Designing a minibinder against phosphoribosylglycinamide formyltransferase

The binder covers a surface of Dictyostelium discoideum phosphoribosylglycinamide formyltransferase where helices meet a largely hydrophobic loop. Leucines, isoleucines and prolines offer places to pack, with two lysines and an arginine among them. The starting design is a helical protein of 79 residues that presents its second and third helices, and the loop between them, to this surface. All structures and binding outcomes described here come from computation, not measurement.

Target sequence: MTFNICVLISGNGTNLQAIIDAIESKYLNVCIKVVISNKETAYGLERAKKASIETRVFSLQKYLKQDPINNTRSTYGLELAKIIREYSSIDLIVLAGWMIILPATFLKEFTDNKPTIDIINLHPALPGQYPGAHAIERAFNDFKENKIKHSGIMIHKVIEEVDAGEVILTKEIPILPTDTLESLEERFHQQEHKSLVESIKLLSTK

Starting binder: MEFNLEDFNEEDFEEFLQYIQDAAESGDRDKLQELFDELEEAMDGYFEHVQGDLTEEDADAIEQRFNQLYGLLKELLSQ

This is the structural model for those sequences.
């Protein structure tokens, strides 16, 4: 009866906390089977532990150093996929502040092998806008130059083409003349938490 | 020594490799350790601030150059 998710993090884990809170309040009927971090120091690991959620750490940098001759980003992707496959019945992989480029080997494991598992990501831009890093700052600068009036966020399925997968949900976010980058980022972060939780709800009730 | 972490290219690799080779040839283990510490600092900065901004192909190329230097220095320092 449970919809099972795996959550990937690299840092503070505020999106993870929003998911945990929504599960505890019974808004989400899902189970977080594991939280995986690429950094031992990610505070999101503490959030998971406090909620009694299993954690794993798998650092790309440490992996590459362990065997510099044989280990690559591609083999890291295969190993990360194997870690996730240790958990039976994962229905969805959620990128929640994961900062490591996922190689094609990782993505293909979940599209080419059964059972397939969708991967979702939050990008702080509307579809077709500001692909890649620093999207909020790029939108802020464009607003200051009168090139745009608003930006937004999207939750989308992850495919090899960056920020180009099926769109699950979008949320338009206004930019105000009185904004600093920090106030705009805060407005984004608040909507990101809500939008990610809502996307998981949509996917878990289908 | 200062590296362009976003573009640790073949010229950067060959320059760093030459410093390693010179230190190894002269038996200067203090210099080898200094180069190792510099490489580790560059790698830390790269993974923290740079890799996420690259394509997979560009990241792979830079990481392979780092791995070759890292493996070489580890070998030399273990002797």
């Amino acid at each position: 009866m449970t919809f099972n998710i795996c959550v990937l993090i690299s840092g503070n884990g505020t999106n993870l906390q929003a998911i945990i809170d929504a599960i505890e309040s019974k808004y989400l009927n899902v189970c977080i089977k594991v939280v995986i971090s690429n950094k031992e120091t990610a505070y999101g690991l503490e959030r998971a532990k406090k909620a009694s959620i299993e954690t794993r750490v798998f650092s790309l940098q440490k992996y590459l150093k362990q065997d510099p001759i044989n280990n690559t980003r591609s083999t890291y992707g295969l190993e990360l996929a194997k870690i996730i496959r240790e958990y039976s019945s994962i229905d969805l992989i959620v990128l929640a502040g994961w900062m490591i480029i996922l190689p094609a080997t990782f993505l293909k494991e979940f599209t080419d092998n059964k059972p397939t598992i969708d991967i979702i990501n939050l990008h702080p831009a509307l579809p077709g806008q500001y692909p890649g890093a620093h999207a909020i700052e790029r939108a802020f600068n464009d607003f200051k130059e009168n090139k745009i009036k608003h930006s937004g966020i999207m939750i989308h399925k992850v495919i090899e083409e960056v920020d180009a997968g099926e769109v699950i949900l979008t949320k338009e976010i206004p930019i105000l003349p009185t904004d600093t980058l920090e106030s705009l980022e805060e407005r984004f972060h608040q909507q990101e938490h809500k939008s990610l939780v809502e996307s998981i709800k949509l996917l878990s009730t289908k | 020594m200062e590296f362009n972490l976003e573009d640790f290219n073949e010229e950067d690799f060959e320059e760093f490799l030459q410093y390693i080779q010179d230190a190894a040839e002269s038996g200067d283990r203090d210099k080898l350790q200094e180069l190792f510490d510099e490489l580790e600092e560059a790698m830390d900065g790269y993974f923290e601030h740079v890799q996420g901004d690259l394509t997979e192909e560009d990241a792979d190329a830079i990481e392979q150059r780092f791995n070759q230097l890292y493996g070489l220095l580890k070998e030399l320092l273990s002797q």

Each candidate adds mutations to the working design, meaning the best binder so far.

1. Glu56Phe, Asn67Val and Tyr70Gln all lie in helix 3. Glu56 rests on target Pro103 and hydrogen-bonds to the Ala104 backbone, Asn67 bonds to the backbone of target Pro68 and Asn71, and Tyr70 lies against target Lys65 and Pro68. The candidate ranks far lower and is dropped. It has no reliable placement on the target, possibly because neither Phe nor Val has a side chain able to hydrogen-bond.

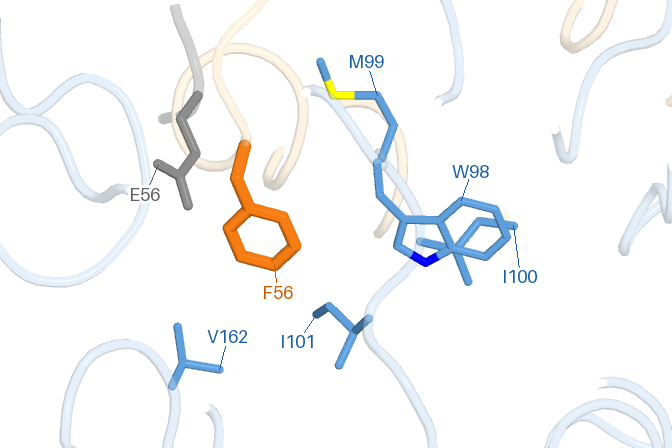
Glu56Phe, with the earlier binder superimposed, shows the old side chain in gray, the new in orange, and target Trp98, Met99, Ile100, Ile101 and Val162 in blue. Here and below, any dashes link polar atoms that lie close in one sampled model; the text goes by what most predictions agree on, which may be fewer bonds.

2. Met43Gln in helix 2 comes with Asp60Tyr and Glu63Tyr in helix 3. Met43 touches target Lys65, Asp60 grazes target Arg73, and Glu63 forms a salt bridge with that arginine while resting on target Leu64. Predicted binding is far worse, so the starting design stays. The pose is uncertain, but removing two acids beside an arginine is a plausible cause.

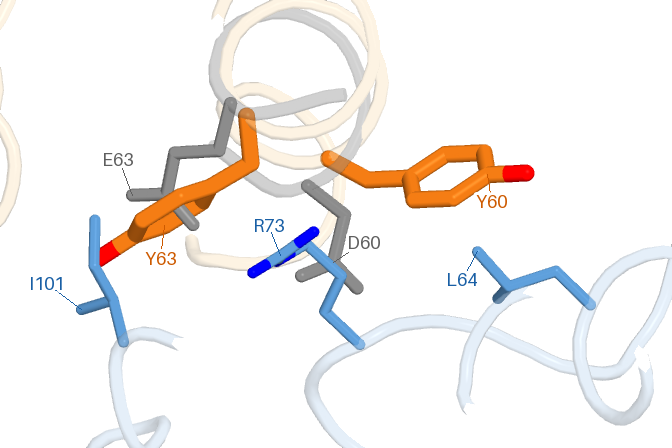
Glu63Tyr and Asp60Tyr, with the earlier binder superimposed, are shown with target Leu64, Arg73 and Ile101.

3. The mutations are Glu40Asp in helix 2, Asp53Phe in the loop and Gln64Lys in helix 3. Glu40 pairs with target Lys65, Asp53 just reaches target Ala133 and His134, and binder Gln64 makes no lasting contact. This candidate is superior by the score and becomes the working design. Phe53 now packs against those two target residues, Asp40 keeps the salt bridge, and Lys64 remains free. Binder Asp44 also pairs with target Lys65, and Asn67 gains contacts with target Leu64. Surface buried by the new ring may explain the gain, though its effect is not isolated.

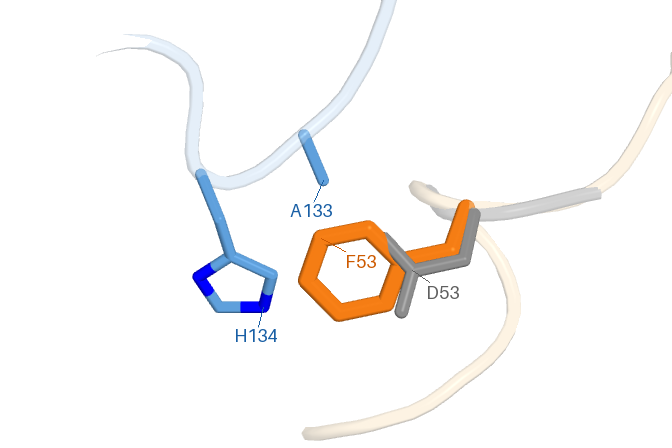
Asp53Phe is shown with target Ala133 and His134.

4. Tyr46Trp in helix 2 joins Gln51Ser and Phe53His in the loop. Tyr46 brushes target Arg73, and Phe53 covers target Ala133 and His134. Gln51 hydrogen-bonds to target Arg73 and the Met99 backbone and lies against Ile100. The result ranks far lower and is discarded. No dependable pose emerges; serine may be too short for glutamine's bonds, and histidine is less hydrophobic than phenylalanine.

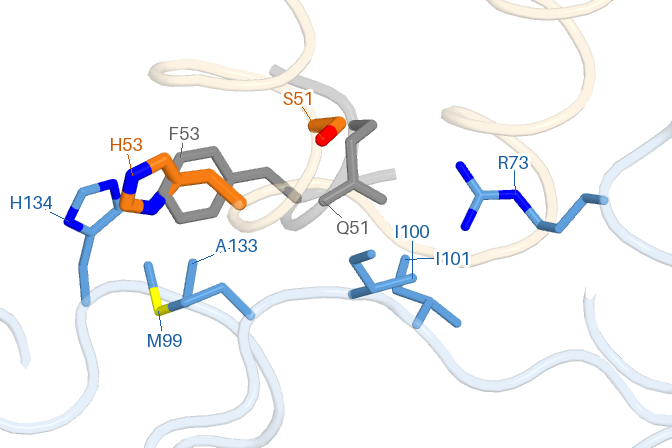
Gln51Ser and Phe53His appear with target Arg73, Met99, Ile100, Ile101, Ala133 and His134.

5. Next come Glu41Asp, Gly52Pro and Glu63Asp. Glu41 in helix 2 has no steady partner, Gly52 in the loop skims target Met99 and Ile101, and Glu63 engages target Leu64 and Arg73. The ranking is essentially unchanged, and the working design stands. Pro52 packs against target Met99, Asp63 keeps both contacts, and binder Asp60 pairs with target Arg73. Asn67, however, loses its contacts with target Leu64 and its bond to Pro68, so gains and losses may cancel.

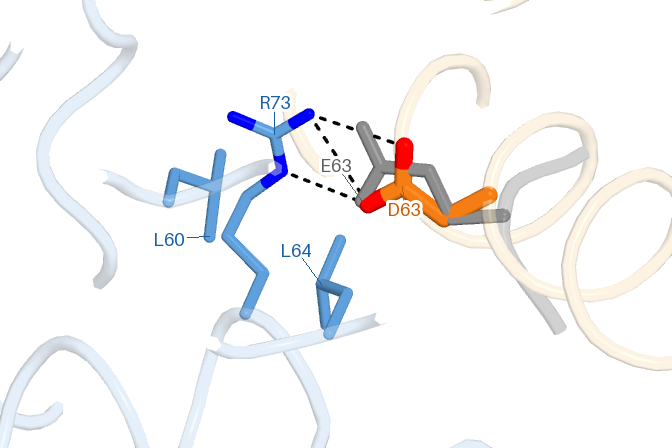
Glu63Asp is shown with target Leu60, Leu64 and Arg73.

6. This candidate combines Phe47Asn, Gln51Trp, Glu63Trp and Gly71Val. Phe47 in helix 2 sits on target Leu60, Gln61 and Leu64, Gln51 and Glu63 both hold target Arg73, and Gly71 in helix 3 grazes target Pro68. It is far inferior by the score and is not kept. The binder shifts: Asn47 now meets target Met99, Trp51 hardly reaches target Ala133, Trp63 lies across target Gln61, Leu64 and Arg73, and Val71 touches target Pro68. The new packing probably cannot replace the phenyl ring's fit and the original polar contacts.

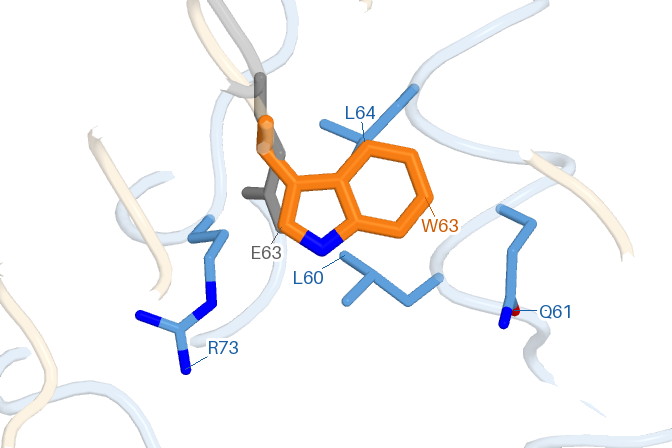
Glu63Trp appears with target Leu60, Gln61, Leu64 and Arg73.

7. Gln21Glu, Phe47Tyr, Phe53Asp and Lys74Glu are tried together. Gln21 in helix 1 has no stable contact, Phe47 covers the target's leucine pair, Phe53 covers target Ala133 and His134, and Lys74 in helix 3 brushes target Lys65. The candidate is predicted to bind far worse and is set aside. Tyr47 keeps the same partners, and Glu21 and Glu74 touch little or nothing. Asp53 retains only target Ala133, while binder Glu63 and Asn67 come off target Leu64. Lost packing may contribute, but these modest changes do not fully explain so large a drop.

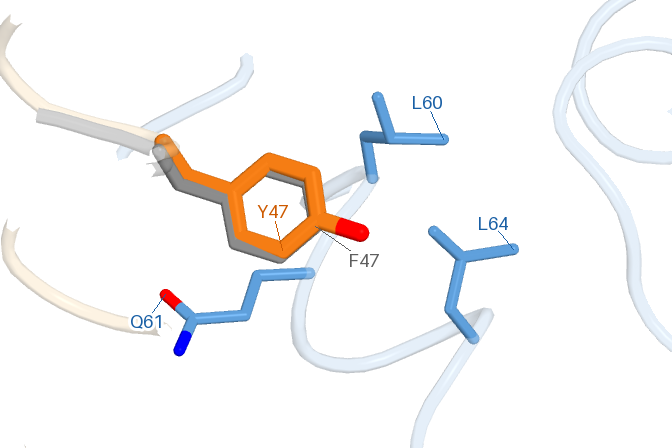
Phe47Tyr is shown with target Leu60, Gln61 and Leu64.

8. Gly52Pro and Glu63Asp return, now with Glu48Asp in helix 2 and Asp58Ser in helix 3. Gly52 skims the target's hydrophobic loop, Glu63 engages target Leu64 and Arg73, Glu48 pairs with target Lys39, and Asp58 has no regular partner. The candidate ranks slightly higher, and all four mutations carry forward. Both shortened acids keep their salt bridges, and Pro52 rests on target Met99. Target Arg73 gains packing from Gln51 and a bridge from Asp60, though binder Asp44 loses its bridge. Comparison with candidate 5 hints that Asp48 or Ser58 helps, but their contacts do not show how.

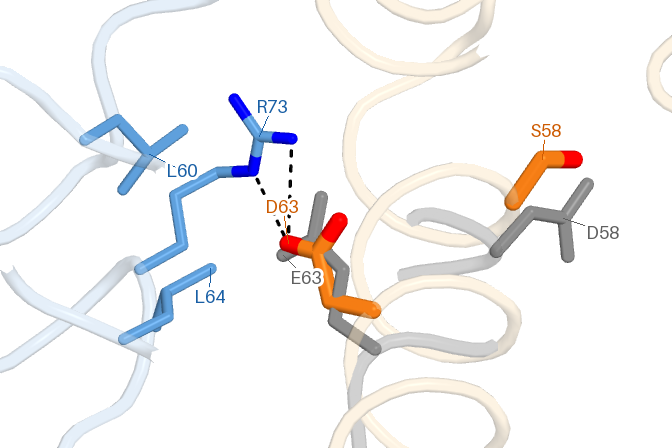
Glu63Asp and Asp58Ser appear with target Leu60, Leu64 and Arg73.

9. Here the mutations are Gln51Val, Tyr70Glu and Gly71Val. Gln51 now bonds to target Arg73 and the backbone of Met99 and Ile101, Tyr70 leans on target Lys65 and Pro68, and Gly71 just reaches that proline. Predicted binding falls steeply, leaving the working design in place. The model finds no convincing pose, perhaps because valine cannot make glutamine's bonds and the tyrosine ring is gone.

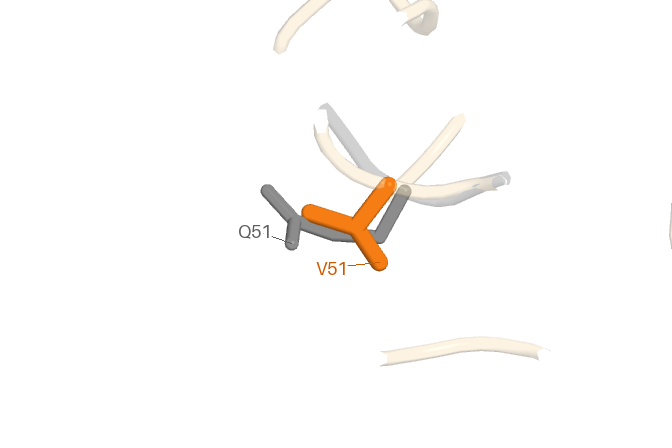
Gln51Val is shown with the earlier binder superimposed and no target residue near enough to draw.

10. Gln51Phe and Asp63Ala replace two partners of target Arg73, while Asn67Phe replaces a residue lying on target Leu64 and Pro68. This candidate ranks far lower and is dropped. Its placement is too uncertain to read, but stripping two polar partners from the arginine is a likely cost.

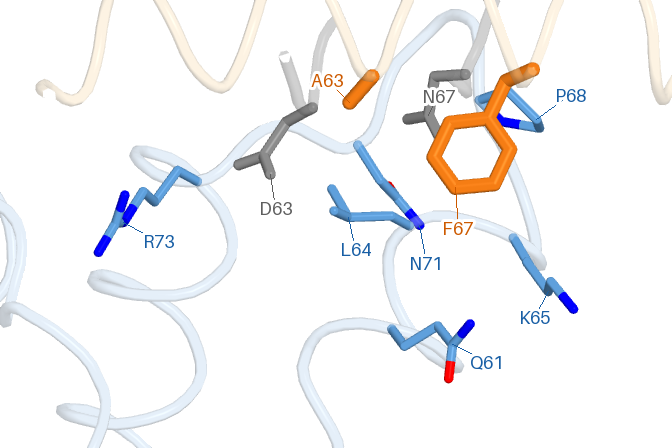
Asn67Phe and Asp63Ala appear with target Gln61, Leu64, Lys65, Pro68, Asn71 and Arg73.

11. Gln51Glu and Asn67Met revisit two of those positions. Gln51 links target Arg73 to the hydrophobic loop, and Asn67 touches target Leu64 and Pro68. The pair is predicted to bind better and enters the working design. Glu51 forms a salt bridge with target Arg73, keeps the Ile101 backbone bond, and packs against Arg73, Ile100 and Ile101. Met67 spans target Leu64, Lys65 and Pro68, while binder Met43 leaves that lysine. Glutamate adds a complementary charge at glutamine's length, and methionine offers a flexible hydrophobic surface; either or both could be responsible.

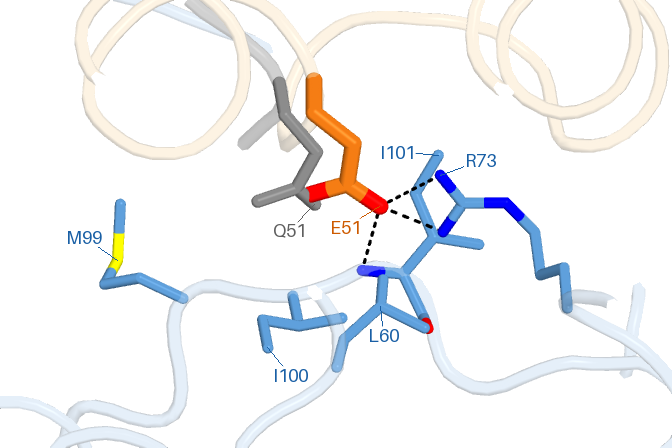
Gln51Glu is shown with target Leu60, Arg73, Met99, Ile100 and Ile101.

12. Glu6Lys and Leu76His alter residues near the binder's ends that have no steady target contact, and Asp63Glu lengthens the acid touching target Leu64 and Arg73. The candidate is slightly inferior by the score and is not adopted. Glu63 keeps both partners, the other two remain free, and some packing is even gained elsewhere, so the contacts leave the small decline unexplained.

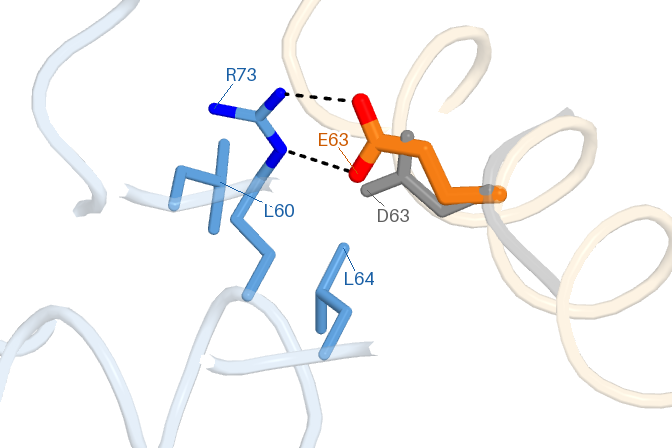
Asp63Glu appears with target Leu60, Leu64 and Arg73.

13. Asp63Glu is tried again, with Asp7Asn, Gly45Glu and Glu57Ala. Of the four old residues, only Asp63 steadily contacts the target. The candidate ranks about level, so the working design remains. Glu63 again holds target Leu64 and Arg73, while binder Glu56 gains contact with that arginine but nears the like charge of target Glu160. Either acid seems acceptable at binder position 63.

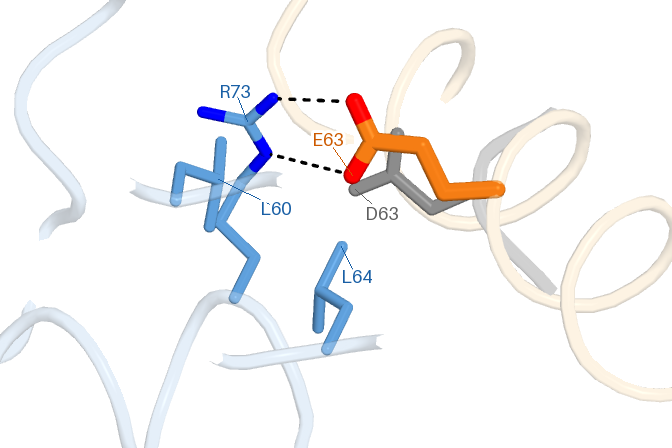
Asp63Glu is drawn with target Leu60, Leu64 and Arg73.

14. Glu56Tyr and Gly71Val both fall in helix 3. Glu56 lies on target Ile101 and Pro103 and bonds to the Ala104 backbone, and Gly71 grazes target Pro68. The candidate ranks lower and is discarded. Tyr56 packs against target Arg73, Ile101 and Pro103, and Val71 against target Pro68, but the Ala104 bond is gone. Binder Glu51 also loses its packing on target Ile100 and its bond to Ile101, and Asp44 its bond to target Gln61. The added bulk seems to cost more in hydrogen bonds than it returns in packing.

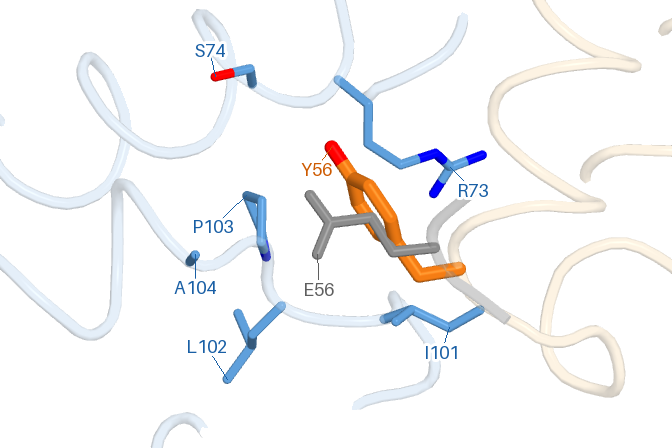
Glu56Tyr appears with target Arg73, Ser74, Ile101, Leu102, Pro103 and Ala104.

The best design is candidate 11, which includes the mutations of candidates 3 and 8. It ranks far higher than the start, and its interface is predicted with confidence.

Final binder: MEFNLEDFNEEDFEEFLQYIQDAAESGDRDKLQELFDELDEAMDGYFDHVEPFLTEESADAIDKRFMQLYGLLKELLSQ

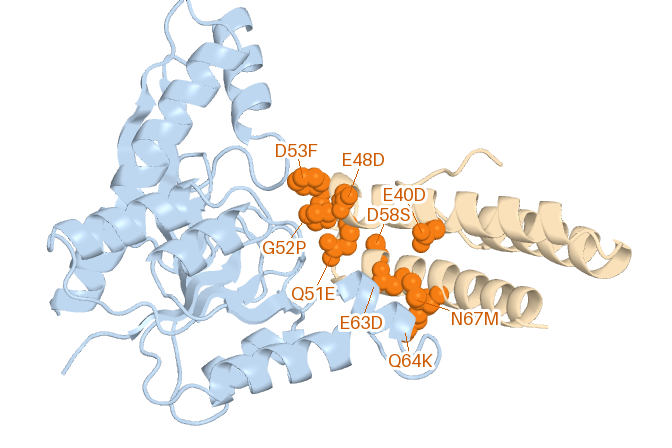
The final complex shows the target in pale blue and the binder in pale orange, with side chains that differ from the start as orange spheres.

The predictions favor a binder that meets the target's positive charges with acids: Asp40 for target Lys65, Asp48 for target Lys39, and Glu51 with either acid at position 63 for target Arg73. They also favor keeping the hydrogen bonds from Glu51 and Glu56 to the target backbone, and from Asp44 to target Gln61. Hydrophobic packing surrounds these contacts, with Phe47 on target Leu60 and Leu64, Pro52 on target Met99, Phe53 on target Ala133, and Met67 and Tyr70 around target Lys65 and Pro68.

Because mutations always come in groups, the cautions about single binder positions are inferences. The predictions disfavor short or aromatic residues at 51, losing the acid at 63, aromatics at 56, more polar replacements for Phe47, Phe53 or Tyr70, and valine at 71. At 67, methionine appears in a higher-ranking design, whereas valine and phenylalanine appear only in far lower ones. Overall, they favor extra packing that leaves the polar network around target Arg73 in place.